# Mutating a minibinder against a phosphodiester glycosidase domain

The starting design was a helical minibinder of 92 residues, set against a phosphodiester glycosidase domain-containing protein. Nothing was assayed: all structures and effects on binding were predicted by a model.

Target sequence: MPLFTRAFIAGAALLSAGLAAPAFGACRDVRHLGETYLACSFDPATSDIRLYNKDQAGVPFRSFRALSLELRRREQYLVFAMNGGMYHEDLAPVGLHVEEGAEQAPLNTNPGWGNFHMLPNGVFYVGDGKAGVMAAEAYRLAGIEPRFATQSGPMLVIDGALHPRFLPDSDSLKTRNGVGVTPNGQVVFAVSKRPVRFHDFATLFRDALDCPNALFLDGTISSLYAPEINRHDRLFPLGPIIAVVAKFPR

Starting binder: FPSDRDVRRLLEELLEAIADYLQGGGTADFFRFRRRAKRIFKKYLKKKMKPSQRREMRRRVREFMREQGAEDDADEMVRFVESMASLDDRGS

In silico complex, binder last:
């Protein structure tokens, strides 16, 4: 087991950022309500934020390594990546998934069980050098045609207000990750280092990260690829992947 | 609170489940992995842990990963174990 696991995990190629790392200094530790979080920020006007799920043959990438290998064939590399939404047991997206303007899974506001169905759920989207997070019903009405989008849930912060179901004294503690957008258009990803409640995680985005809109991405398996801080999660399979991609310099 | 032997067995079974998934690679293998991981945690972690017990669990997980030559992956395993240990019987 150990040698086998180590051999598979250690097989990822280190990608050089070339002469300049476009996302240098993107990540920092943030203390909030007695807990430490990792927060990583990107400007969608200068950072290439994308969503991925499947390769050209329709096979799910499942890992940051597999995605990195495909990007390298195009002379591109991952600056940052994390899990990008909810997925079914076959690694298909549970809700909206758009890649390069093509909708690969539809918006889903159906009732159901679990975090995704704790309505309102929401959409993170990027296109034309801009990004946003909005509740799914607002997204449906807005007529947005993004380059990339992913649906997840619940919303954490909705136009400055916390999700109505979050309790300040909940004892439901989970490791959590999410995405928010600031008023000046910065995209902020955050991951808790310890189990936390939804309320505290939502107030992190609203109050410490200045995100009036924020979206929960995952609580059970939170995966992060952030080489600038030497974080290379690789043990667990992924569904949709949010990625910041750069090109190798000439 | 599980004994040192039980923690070691939990982690050994979990690494084996991960390795079996990596060899198989299919969709059915992923679903099988998630069910198997849930069963492993229910087998060895019967009750919600107190804060001091969670700190001790983190220490044991890190030590185990170091012994396996996988110290670089210890933080990821700690996060997974803590996440699985905080789930209630209702799932998710």
């Amino acid at each position: 087991m150990p040698l086998f696991t180590r051999a598979f995990i250690a097989g990822a190629a280190l990608l050089s950022a070339g002469l300049a790392a476009p996302a240098f200094g993107a990540c920092r530790d943030v203390r909030h309500l007695g807990e430490t979080y990792l927060a990583c920020s990107f400007d969608p006007a200068t950072s290439d934020i994308r969503l991925y799920n499947k390769d050209q043959a329709g096979v799910p990438f499942r890992s940051f390594r597999a995605l990195s290998l495909e990007l390298r064939r195009r002379e591109q590399y991952l600056v940052f990546a994390m899990n990008g939404g909810m997925y079914h047991e076959d690694l298909a997206p549970v809700g909206l998934h758009v890649e390069e303007g093509a909708e690969q899974a539809p918006l889903n506001t159906n009732p159901g069980w679990g975090n995704f169905h704790m309505l309102p759920n929401g959409v993170f989207y990027v296109g034309d050098g801009k990004a946003g997070v909005m509740a799914a019903e607002a997204y449906r009405l807005a007529g947005i045609e993004p380059r990339f989008a992913t649906q997840s849930g619940p919303m954490l912060v909705i136009d400055g207000a916390l999700h109505p179901r979050f309790l300040p004294d909940s004892d439901s503690l989970k490791t959590r990750n999410g995405v928010g957008v600031t008023p000046n258009g910065q995209v902020v990803f955050a991951v808790s280092k310890r189990p936390v409640r939804f309320h505290d995680f939502a107030t992190l985005f609203r109050d410490a990260l200045d995100c009036p809109n924020a979206l929960f991405l995952d609580g059970t398996i939170s995966s992060l690829y952030a080489p600038e801080i030497n974080r290379h999660d690789r043990l667990f399979p992924l569904g949709p992947i949010i990625a910041v991609v750069a090109k190798f310099p000439r | 609170f599980p004994s040192d032997r039980d923690v070691r067995r939990l982690l050994e079974e979990l690494l084996e489940a991960i390795a079996d998934y990596l060899q198989g690679g299919g969709t059915a293998d992923f679903f099988r992995f998630r069910r198997r991981a849930k069963r492993i945690f229910k087998k060895y972690l019967k009750k919600k842990m107190k804060p001091s017990q969670r700190r001790e669990m983190r220490r044991r997980v890190r030590e185990f990963m170091r012994e396996q030559g996988a110290e670089d992956d210890a933080d990821e395993m700690v996060r997974f174990v803590e996440s699985m240990a905080s789930l209630d019987d209702r799932g998710s």

The binder's I18, Y21, F30, F33 and F80 gathered around F236 and P237 in a target loop. Along its fourth helix, D73, R79 and E82 formed salt bridges with target R234, D233 and R194, respectively, while E76 hydrogen-bonded to the backbone of target R234 and L235. The binder's C-terminal tail touched target W113, L173, K174 and T220. This design was the first baseline, the best design so far, on which the next mutations were made.

## Round 1: T27V, M77V and G91D

Versus the baseline, the variant with T27V, M77V and G91D was predicted to be the stronger binder. In the tail, G91 had lacked a steady partner. With the pose shifted, D91 formed a salt bridge with target R176, hydrogen-bonded to target N115 and S172, and lay against target K174 and F198.

On helix 2, position 27 moved from target D90 to target L91, a natural neighbour for valine. On helix 4, M77 had rested on target L235, which V77 only grazed. The aspartate's polar network was a plausible source of the gain, but no mutation was tested alone. All three entered the baseline.

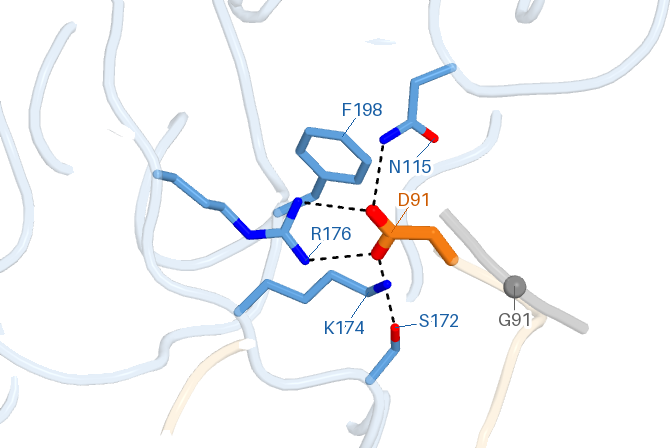
G91D near target N115, S172, K174, R176 and F198, with the old binder laid onto the new pose, the old residue gray, the new one orange and target residues blue. Here and below, any dashes link polar atoms that lie close in one sampled model; the text goes by what most predictions agree on, which may be fewer bonds.

## Round 2: Q23G

The short version for Q23G was no expected change in binding. On helix 1, Q23 had touched target L3, whereas glycine made no lasting contact. A hydrogen bond from the backbone of binder Q68 to target T5 also disappeared. These contacts with the target's N-terminus apparently mattered little, and the baseline stayed.

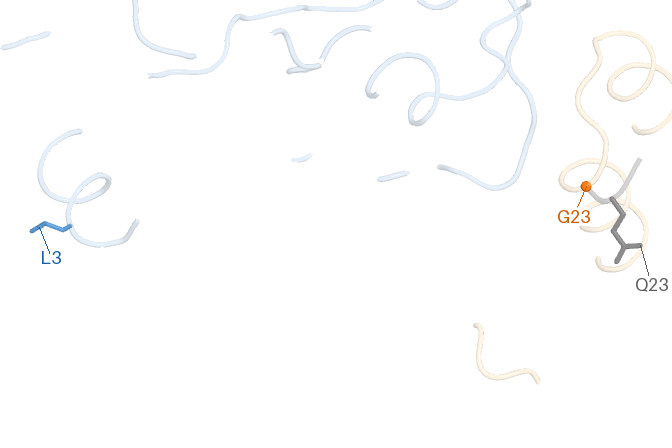
Q23G beside target L3.

## Round 3: A19I

For the A19I variant, the modelled interface bound about as well as the baseline's. This helix 1 position exchanged contact with target L3 for target F4, and binder Y21 gained a hydrogen bond to target R62. Trading one hydrophobic neighbour for another seemed to offer little, and the mutation was not kept.

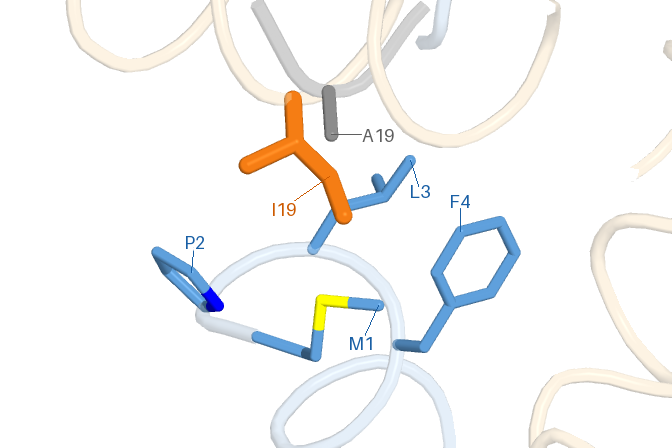
A19I with target M1, P2, L3 and F4.

## Round 4: S92N

The S92N variant was predicted to bind far more tightly than the baseline. At the end of the tail, S92 had already rested on target L167 and shared a backbone-to-backbone hydrogen bond with it. N92 kept both interactions, reached target M118 and hydrogen-bonded to the backbone of target R165, as its longer amide side chain allowed.

The pose also shifted. Binder Y21 gained a hydrogen bond to the backbone of target L235 and contact with target F236, and binder V27 met target P237, although binder F33 left F236. The gain may therefore have owed as much to this reseating as to the local contacts. S92N was carried forward.

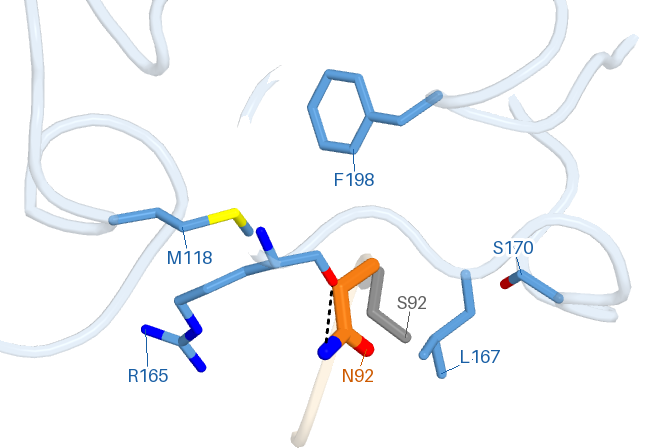
S92N among target M118, R165, L167, S170 and F198.

## Round 5: V27I, F31L and R34K

Against the baseline, the combination of V27I, F31L and R34K was computed to be a much weaker binder. All three sat on helix 2, and the pose moved. I27 kept target L91 but exchanged target R62 and P237 for D90. L31 kept target E89 but lost the aromatic contact with target Y87. K34 merely brushed target T220, to which R34 had hydrogen-bonded.

This helix face appeared sensitive even to conservative replacements, though their individual effects could not be separated. None was kept.

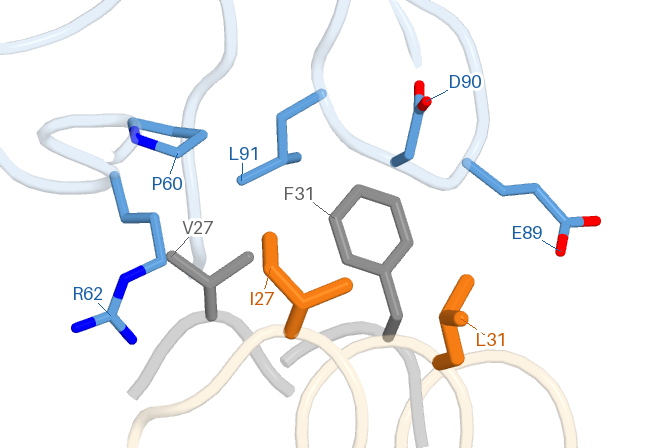
V27I and F31L near target R62, E89, D90 and L91, with the old binder laid onto the new pose.

## Round 6: N92F

In short, N92F gave far worse predicted binding. The terminal phenylalanine retained target M118 and L167, including the backbone bond to L167, but rested against target R165 without hydrogen-bonding to it. Further away, binder Y21 gave up its bond to target L235 and its contact with F236, turning to target R62 and P237. Either the local or the distant change could have contributed. N92 stayed.

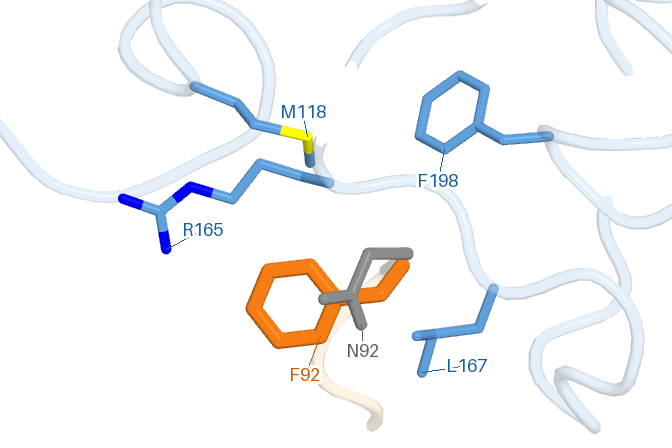
N92F with target M118, R165, L167 and F198.

## Round 7: S83N

For the S83N variant, the interface was predicted to bind worse than the baseline's. On helix 4, S83 had only skimmed target K174 and T175, while N83 hydrogen-bonded to target T175 and to the backbones of T175 and G219. However, the pose shifted, binder Y21 lost its bond to target L235 and contact with F236, and binder V27 left target R62. The new hydrogen bonds may have come at the expense of the wider fit. S83 was retained.

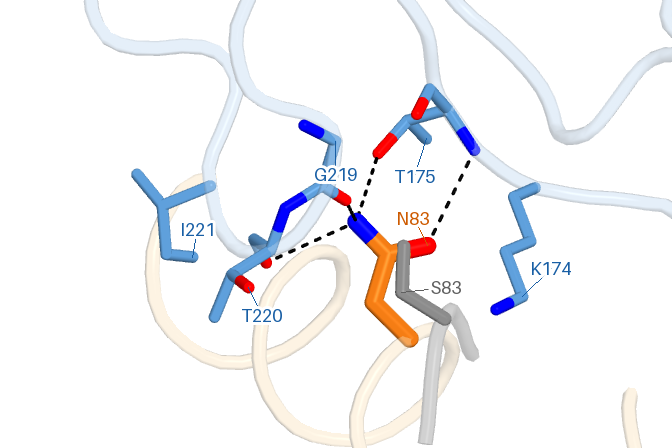
S83N near target K174, T175, G219, T220 and I221.

## Round 8: G25R

The G25R variant was expected to bind more tightly than the baseline. G25, in the loop between the first two helices, had no steady contact, and arginine only grazed target L235. Elsewhere, binder F33 regained target F236, and binder R62 no longer sat close to the like charge of target R194. These indirect changes may have helped, as the arginine's own contact did not explain the result. G25R joined the baseline.

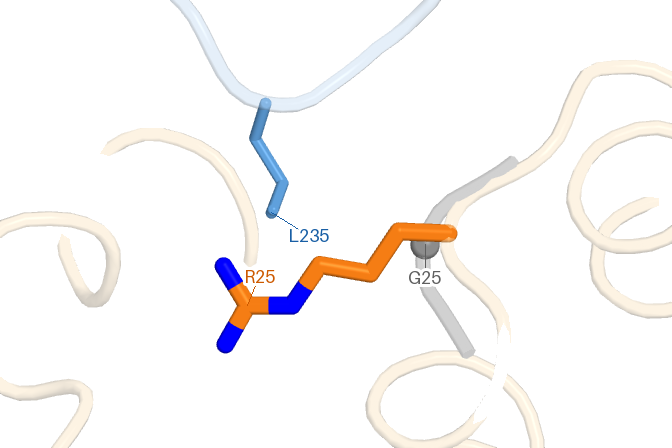
G25R beside target L235.

## Round 9: K48R, E76K and F80D

Versus the baseline, the variant with K48R, E76K and F80D was predicted to be far weaker. In a binder loop, R48 turned a simple contact with target D171 into a salt bridge. On helix 4, K76 removed the like-charge pairing with target D233, but traded hydrogen bonds to the backbone of target R234 and L235 for bonding to that of S222. D80 lost target I221 and placed a charge against target F236.

Burying a carboxylate is usually costly, and that or the lost backbone bonds could have outweighed the better charge pairing. The set was dropped.

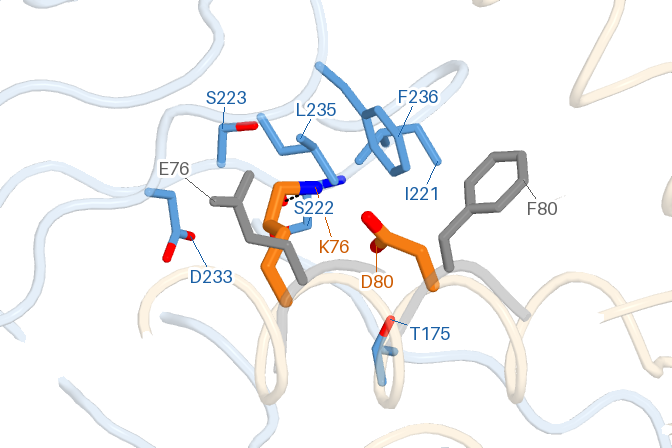
E76K and F80D among target I221, S222, D233, L235 and F236.

## Round 10: F30M, R90D and D91V

The short version for F30M, R90D and D91V was much worse computed binding. In the tail, R90 had sat near the like charge of target R165. Its replacement took over D91's bonds to target N115, S172 and R176, though not the contact with F198, while V91 held only a backbone bond to S172.

On helix 2, M30 kept target P237 but left T220, I221 and F236 for target Y87 and L91. Binder Y21 also lost its hold on target L235 and F236. With the tail's polar network largely preserved, disrupted aromatic packing was a reasonable but unproven explanation. The baseline stood.

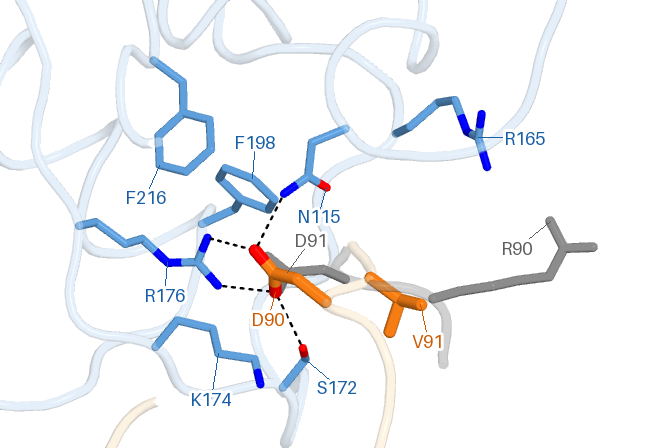
D91V and R90D near target N115, R165, S172, K174, R176 and F198.

## Round 11: E56R

For the E56R variant, the modelled interface bound much as before. Neither side chain at this helix 3 position made steady contact with the target, which probably explained why reversing the charge was tolerated. The mutation was not adopted.

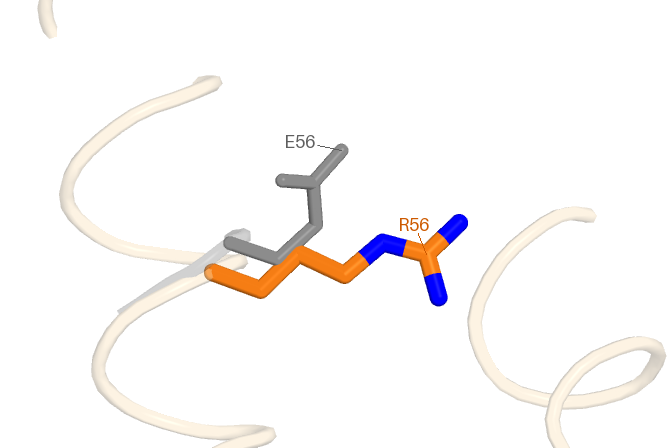
E56R, with no target residue close enough to be drawn.

## Round 12: Y21A

The Y21A variant was predicted to bind far less tightly than the baseline. From helix 1, the tyrosine had lain against target L235 and F236 and hydrogen-bonded to the L235 backbone. Alanine instead touched target P237 and bonded through its backbone to target R62. Binder V27 lost target R62 and P237, and binder F30 lost target F236.

This single mutation suggested that the tyrosine, with a ring for packing and a hydroxyl for bonding, also helped seat its neighbours. Y21 remained.

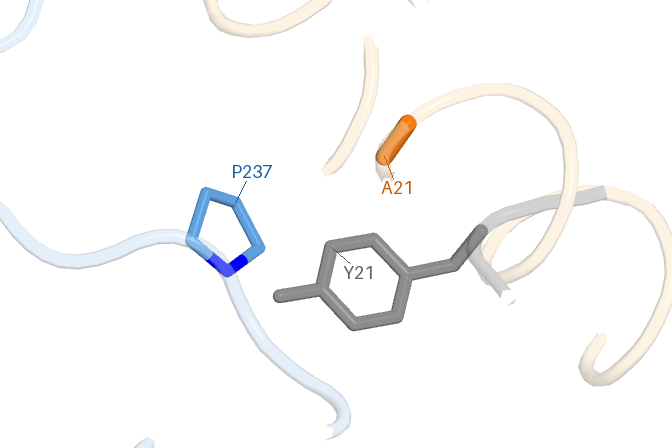
Y21A beside target P237, with the old binder laid onto the new pose.

## Round 13: E76Y

Compared with the baseline, E76Y was the weaker binder in the prediction. On helix 4, tyrosine spread across target I221, S223, D233, L235 and F236 and hydrogen-bonded to S223, but lost glutamate's bonds to the backbone of target R234 and L235. Lysine had lost the same bonds, suggesting that they were worth more than added packing or relief from the nearby negative charge. E76 was kept.

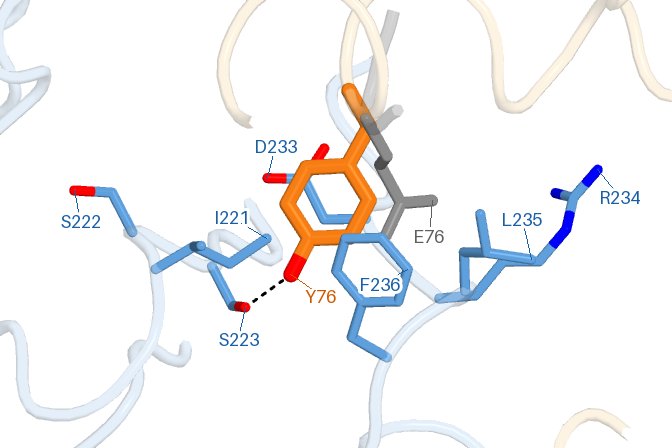
E76Y among target I221, S223, D233, R234, L235 and F236.

## Round 14: D72L

In brief, D72L left predicted binding about the same. On helix 4, D72 had scarcely reached target R234. Leucine settled against it, while binder F33 lost target F236. These changes may have been minor or may have cancelled out, and the baseline was unchanged.

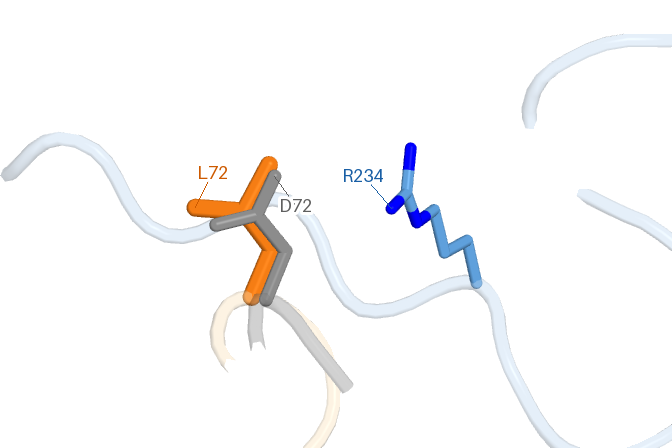
D72L beside target R234.

## Round 15: N92F

For N92F, now made on the baseline containing G25R, the interface was predicted to bind about equally well. As in round 6, the tail's phenylalanine kept target M118 and L167 and replaced the hydrogen bond to target R165 with packing. Binder S86 lost target K174, but this time binder Y21 kept its contacts.

The earlier large penalty therefore seemed more closely tied to the rearrangement around Y21 than to the missing R165 bond. A mutation's effect can depend on the design that receives it. N92 was retained.

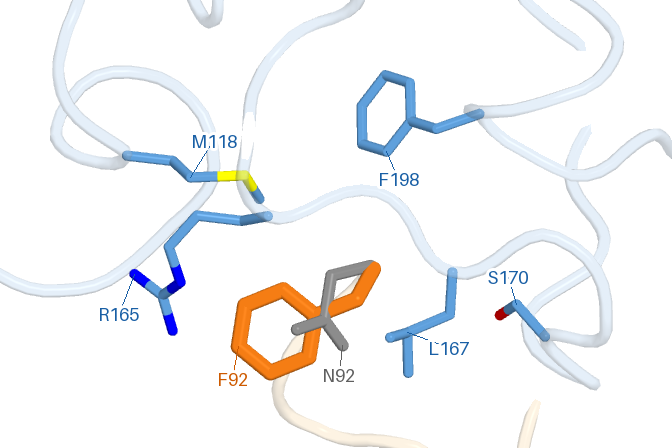
N92F with target M118, R165, L167, S170 and F198.

## What this target wants from a binder

The best design came from round 8 and carried G25R, T27V, M77V, G91D and S92N. It was predicted to bind far better than the start, with a confidently modelled interface.

Final binder: FPSDRDVRRLLEELLEAIADYLQGRGVADFFRFRRRAKRIFKKYLKKKMKPSQRREMRRRVREFMREQGAEDDADEVVRFVESMASLDDRDN

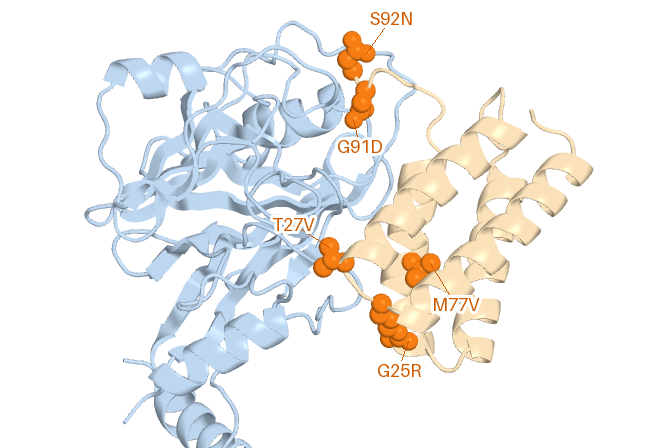
The final complex, with the target pale blue, the binder pale orange and side chains that differ from the start as orange spheres.

The predictions favored a largely aromatic binder surface around target L235, F236 and P237. Tyrosine at binder position 21 had the clearest support. Binder V27, F30 and F80, along with F31 against target Y87 and R34 against target T220, were supported only by combined mutations.

They also favored well-placed polar groups on the binder: glutamate at 76 against the backbone of target R234 and L235, and aspartate at 91 facing target N115, S172 and R176, although the latter was never isolated. Asparagine beat serine at binder position 92, where phenylalanine matched it in only one background. Arginine was preferred to glycine at binder position 25 for unclear reasons.

The predictions argued against removing the binder's interface aromatics, putting a charge among them, or adding contacts at the cost of the backbone bonds made by Y21 and E76. The mutations tried at binder positions 19, 23, 56 and 72 made little difference.